# A minibinder against a RelE/ParE family toxin

The starting design was a 75-residue helical minibinder that lay with its first and third helices against the target, a type II toxin-antitoxin system RelE/ParE family toxin from Pseudomonadota.

Target sequence: MAIYRLFPAAEADLENIWHYTLRMWGTDQAVSYLDGFEHAFRFLSNTPHVCRERFEFTPPVRIFHHEKHLIVYLVREGEVHVVRILHENMDVDEQLADE

Starting binder: VPAGLSASQRRFLEEVVESLAERFIARRGRSLSPEEIRRRLEEAARRVREVFREVEPGESVIRVRRRIVRVFEEV

The two are predicted to dock like this:
């Protein structure tokens, strides 16, 4: 019973990652990379508290490092909610503070 | 007309289907005749259309992708 959901912004992030990896590294690597994200989401749904809450963010989020990306997520009512999927070189404060 | 998918979600899933078909051809084309490749891709296309018909409003695209991947694994 792996329960996870992606926010609309996280789905857009994932779609952009797919398009980028497909264009830059080709079909096999893009398919494998997205398979990796699916596996990571299922892992987080089974172990939602594996990452600590980061209270320096508003709202507090949890961050899981997957390959070259950061999965930013929340846990609500036993469900994992993926808020964003950011490249590891991005500033999480800046990306979440979006004014 | 699938009511549950935005234009960007549809484009994403269509690219996934195209990529999986390309991968199937590249991986299986050395061991299967062109006729057998065509037959299996036609079956995959039929099953993918069923997946699109079954999409529920608000369903996550990564979950729909998983079902499409499974179609190509099974054919």

On the binder's first helix, F12, E15, V16 and S19 gathered around target W18. Binder Q9 hydrogen-bonded to target E11, and binder R27 formed a salt bridge with target D28. On the third helix, I62 rested against target Y4, L14, E38 and F41, while the binder's R65 and R66 paired with acidic side chains nearby.

All structures and binding effects described here were computed, and however plausible, they remain unmeasured predictions.

## V to H at position 69

Replacing V with H at binder position 69 was expected to reduce affinity greatly. The valine, on the third helix, had only grazed target D35, yet the histidine mutant could not be placed reliably on the target. So light a contact did not explain the loss, though a larger, polar ring may have been hard to accommodate there.

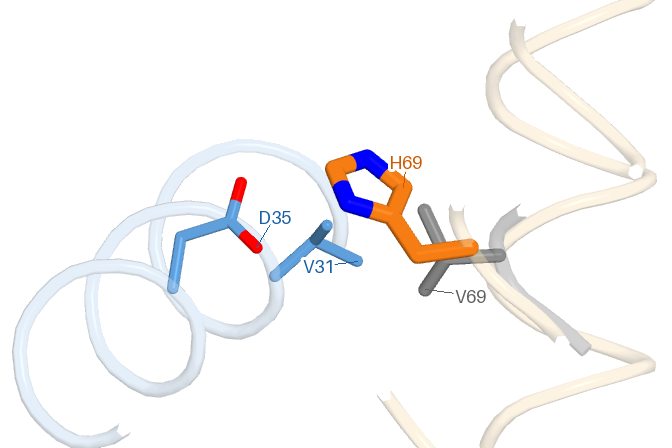
V to H at position 69 beside target V31 and D35, with the old side chain in gray, the new one in orange and target residues in blue. Here and below, any dashes link polar atoms that lie close in one sampled model; the description keeps to bonds found in a majority of the models.

## E to R at position 15 and R to E at position 23

This mutant combined E to R at position 15 with R to E at position 23, and it ranked far worse than the starting design. Binder E15 had rested on target W18 and hydrogen-bonded to it, and binder R23 had leaned on target D28. No dependable pose emerged. Losing the bond to W18 and bringing an acid near D28 were both plausible causes, but the two charge reversals could not be separated.

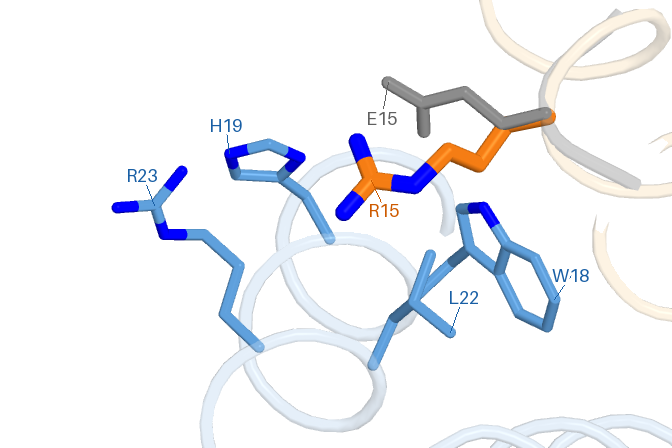
E to R at position 15, with the mutant laid onto the earlier pose beside target W18, H19, L22 and R23.

## E to Y at position 15

A lone replacement, E to Y at position 15, was also far inferior by the score. Again the binder had no well-defined placement. Tyrosine, like arginine, is bulkier than glutamate and lacks its carboxylate, so either size or the loss of that hydrogen-bond acceptor may have mattered beside target W18.

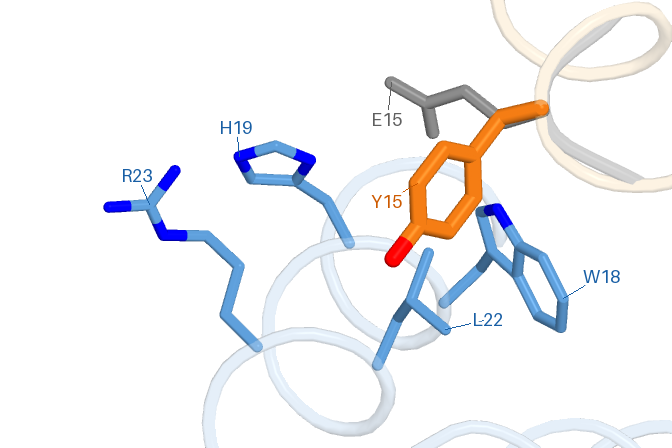
E to Y at position 15, with the mutant superimposed on the earlier pose near target W18, H19, L22 and R23.

## V to F at position 61

With V to F at position 61, the design ranked worse. The valine had lain against target E11 and hydrogen-bonded to it through the backbone. Phenylalanine kept the packing and reached target L14, but lost the bond.

Along the first helix, binder E15, L20 and E22 lost contacts with target W18, V31 and T27, respectively. Binder R23 gained a contact with T27 and a salt bridge to D28, and binder R66 bridged to D35. The ring may have nudged the binder into a poorer fit, and the starting design remained the current lead.

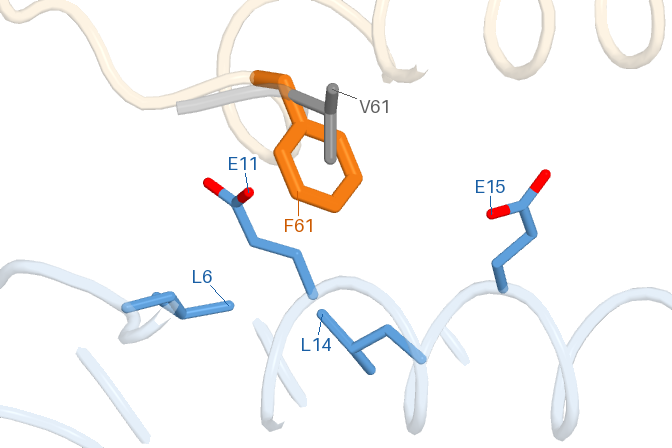
V to F at position 61 among target L6, E11, L14 and E15.

## S to P at position 60 and R to F at position 65

Together, S to P at position 60 and R to F at position 65 were expected to enhance affinity, and this mutant became the current lead. The loop serine had only brushed target L6 and E11, whereas proline settled against Y4. Binder R65 had formed salt bridges with target D35 and E38, hydrogen-bonded to the V31 backbone and lain along L34. Phenylalanine gave up the polar interactions and nestled against W18, V31 and L34, while binder I62 also reached L34.

Covering that hydrophobic patch may have been worth more than the salt bridges, and proline may have steadied the loop, but neither replacement could be credited alone. The first helix exchanged the same contacts as in the F61 mutant, so that shift was an unlikely explanation.

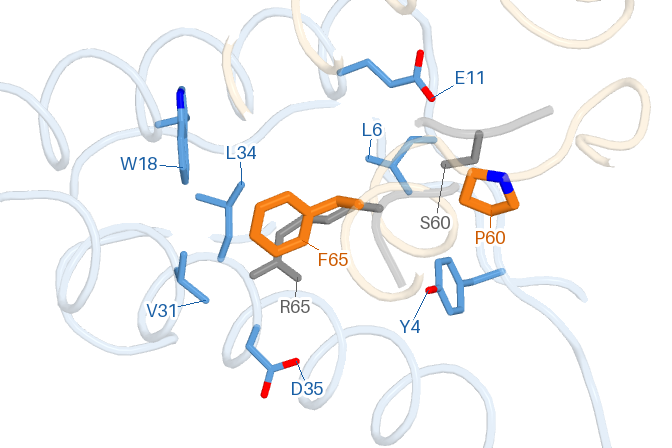
R to F at position 65 and S to P at position 60, with target Y4, L6, E11, W18, V31, L34 and D35.

## A to R at position 26

A to R at position 26 left the ranking about the same and was not kept. The alanine had no consistent contact with the target, and arginine only skimmed T27. This first-helix position probably lay too far out to contribute.

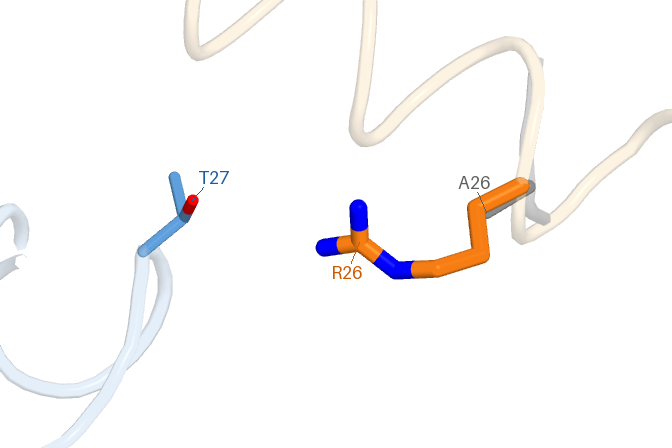
A to R at position 26 near target T27.

## F to H at position 12

Predicted affinity fell sharply with F to H at position 12. The phenylalanine had rested on target E15 and W18. Histidine instead met W18 and L22, with the binder docked in a different pose. A smaller, more polar ring was apparently unable to hold the first helix in its original place.

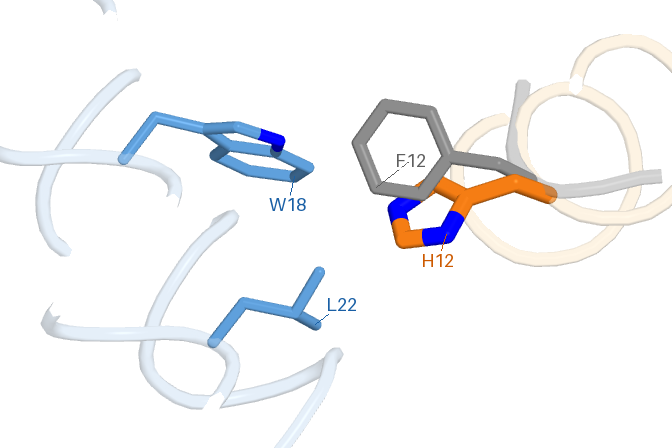
F to H at position 12, with the old binder laid onto the new pose beside target W18 and L22.

## R to Y at position 66

The mutant carrying R to Y at position 66 was inferior by the score. Arginine had lain along target E38 and formed salt bridges with D35 and E38, despite the like charge of target R42 nearby. Tyrosine contacted only D35. Its rigid ring may have been unable to follow the surface toward E38 as a flexible chain could.

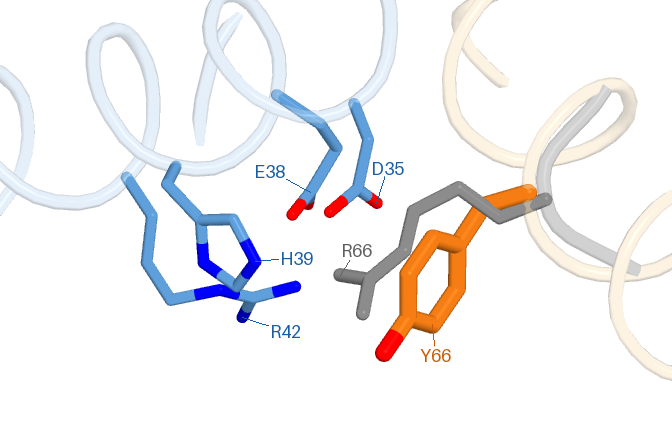
R to Y at position 66 beside target D35, E38, H39 and R42.

## R to K at position 23 and F to W at position 65

Pairing R to K at position 23 with F to W at position 65 made little difference to predicted affinity, and neither was carried forward. Lysine still touched target T27 but lost the salt bridge to D28. Tryptophan covered W18, V31 and L34, as phenylalanine had, and extended to D35. Binder I62 traded target L34 for F37, and binder S19 left W18. The patch seemed to accept a larger ring, although opposing effects could have cancelled.

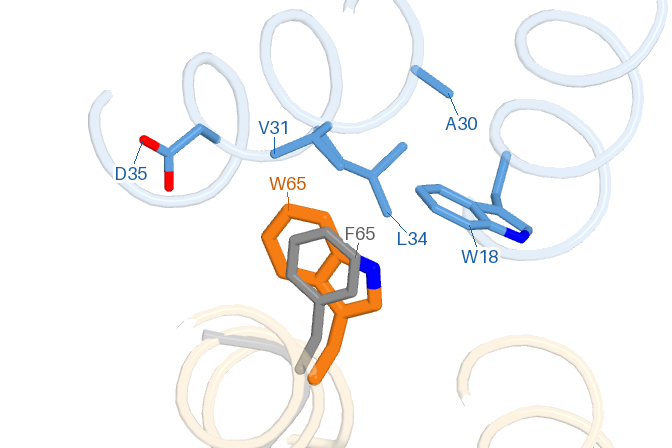
F to W at position 65 against target W18, A30, V31, L34 and D35.

## P to I at position 60

P to I at position 60 ranked worse than the current lead. Both residues lay against target Y4, but with isoleucine the neighbouring binder V61 lost its backbone hydrogen bond to E11. Since the contact with Y4 survived, proline's advantage may have come from restraining the loop.

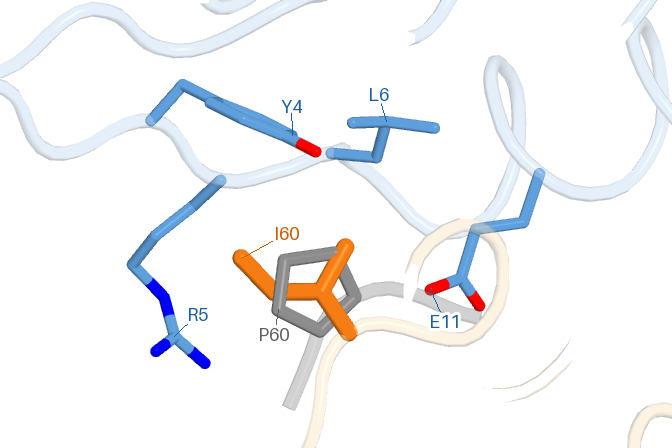
P to I at position 60 with target Y4, R5, L6 and E11.

## Q to E at position 9

The score barely moved for Q to E at position 9, and the current lead stood. Glutamine had hydrogen-bonded to target E11, whereas glutamate lay against it, acid beside acid. Binder V61 again lost its backbone bond to E11. The contacts did not explain why these unpromising changes were tolerated, but that backbone bond appeared dispensable.

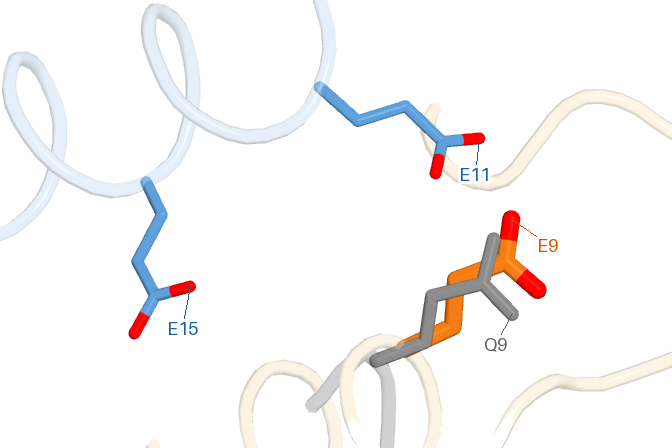
Q to E at position 9 near target E11 and E15.

## L to I at position 20

After L to I at position 20, expected affinity was essentially unchanged, so leucine stayed. It had made only glancing contact with target T27 and V31, while isoleucine sat more firmly on V31. Exchanging similar hydrophobic side chains there seemed to add too little to matter.

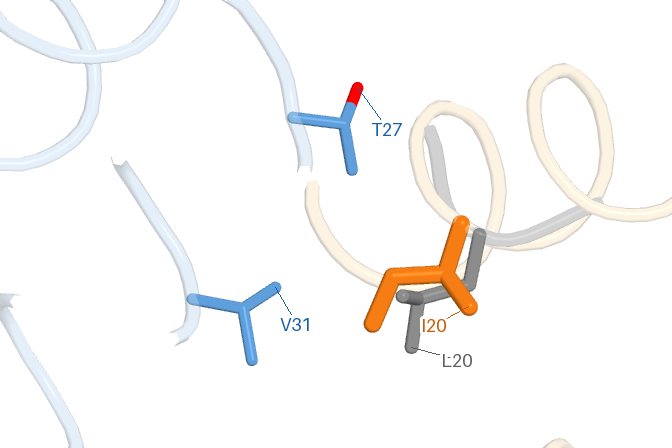
L to I at position 20 beside target T27 and V31.

## Q to N at position 9

Q to N at position 9 was superior by the score and joined P60 and F65 in the current lead. The shorter amide kept the hydrogen bond to target E11 and also packed against that residue. Binder G58 gained a backbone hydrogen bond to target R5. Meanwhile, binder S19 drew away from W18, binder V61 lost its backbone bond to E11, and binder E15 came near the like-charged target E15.

Asparagine may have allowed a closer fit. Glutamate had also packed on E11 without benefit, which suggested that a short, neutral hydrogen-bonding group was what helped.

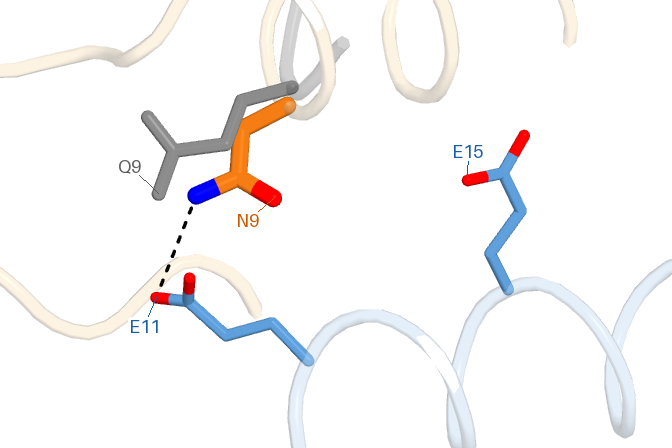
Q to N at position 9 next to target E11 and E15.

## R to Y at position 27 and P to S at position 60

Combining R to Y at position 27 with P to S at position 60 was expected to reduce affinity. Tyrosine only grazed target D28, where arginine had formed a salt bridge. The restored serine touched target Y4 but lost the contact that proline now made with A2. Either loss could have been responsible, and the current lead kept both residues.

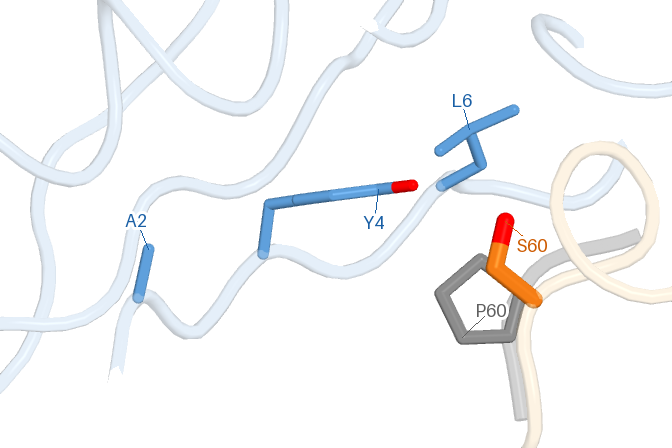
P to S at position 60 with target A2, Y4 and L6.

## S to A at position 19

The mutant with S to A at position 19 ranked about level with the current lead and was set aside. Serine had lightly touched target W18, L22 and T27, whereas alanine packed against W18 and L22. A methyl group suited those hydrophobic neighbours but perhaps buried too little surface to count.

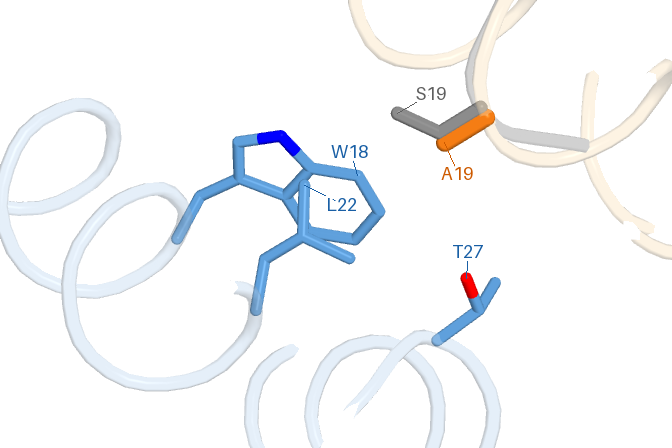
S to A at position 19 near target W18, L22 and T27.

## S to R at position 8 and R to M at position 66

S to R at position 8, together with R to M at position 66, brought no clear change in rank, and neither was retained. Serine had only brushed target E15, while the new arginine formed a salt bridge with it and rested on target A12. Methionine lost the old arginine's salt bridges to D35 and E38 and its hydrogen bond to H39. However, it lay against both acids and removed the positive charge beside target R42. A gain at one site might have masked a loss at the other.

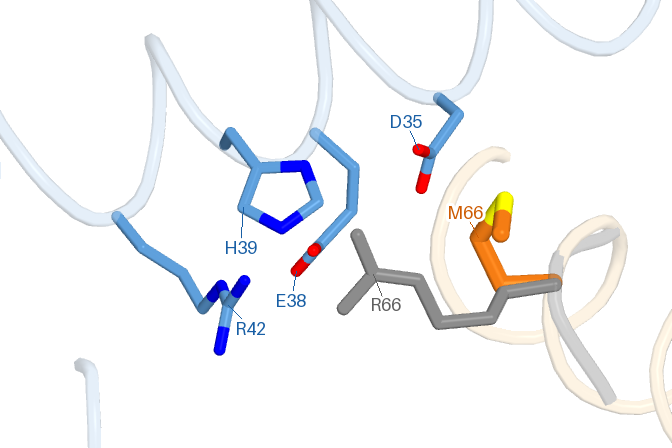
R to M at position 66 among target D35, E38, H39 and R42.

## S to R at position 8

On its own, S to R at position 8 also left predicted affinity about the same and was not adopted. Arginine again reached target A12 and bridged to target E15, perhaps too exposed to solvent to gain much. This suggested that methionine at position 66 had been roughly neutral too. Unlike tyrosine, it had kept the packing on E38, which may have mattered more than charge.

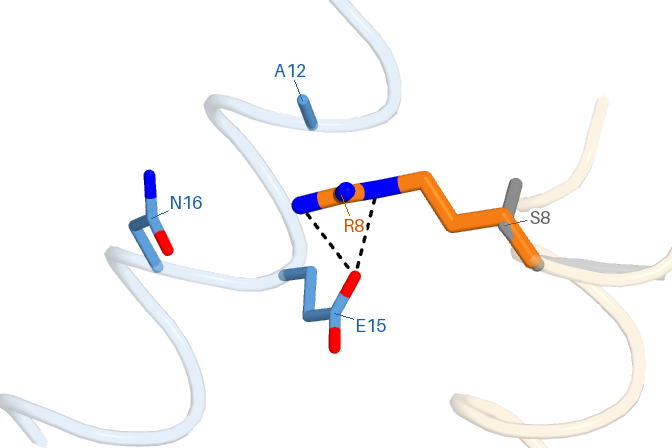
S to R at position 8 beside target A12, E15 and N16.

## The final design

The best design carried Q to N at position 9, S to P at position 60 and R to F at position 65. It ranked far better than the start, with a confidently predicted interface.

Final binder: VPAGLSASNRRFLEEVVESLAERFIARRGRSLSPEEIRRRLEEAARRVREVFREVEPGEPVIRVFRRIVRVFEEV

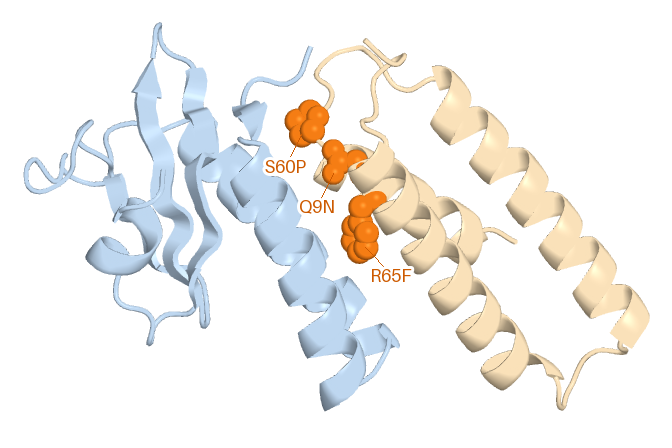
The whole final complex, with the target in pale blue, the binder in pale orange and side chains that differ from the start as orange spheres.

## What this target wants from a binder

The predictions favored hydrophobic cover for target W18, V31 and L34, supplied by binder F12, V16 and an aromatic residue at position 65. Binder I62, though never varied, covered the adjoining surface at target Y4, L14 and F41. They also favored a short, neutral amide at position 9 facing target E11, and proline at position 60 against Y4.

At position 66, a long, flexible side chain lying along target E38 was preferred to tyrosine, with charge apparently optional. Binder R23 and R27 complemented target D28, although neither was changed alone. Added contacts at positions 8, 19, 20 and 26 brought no clear predicted gain.

The predictions argued for keeping glutamate at position 15 and valine at positions 61 and 69, and for avoiding histidine at 12 or 69, tyrosine at 15, isoleucine at 60 and phenylalanine at 61.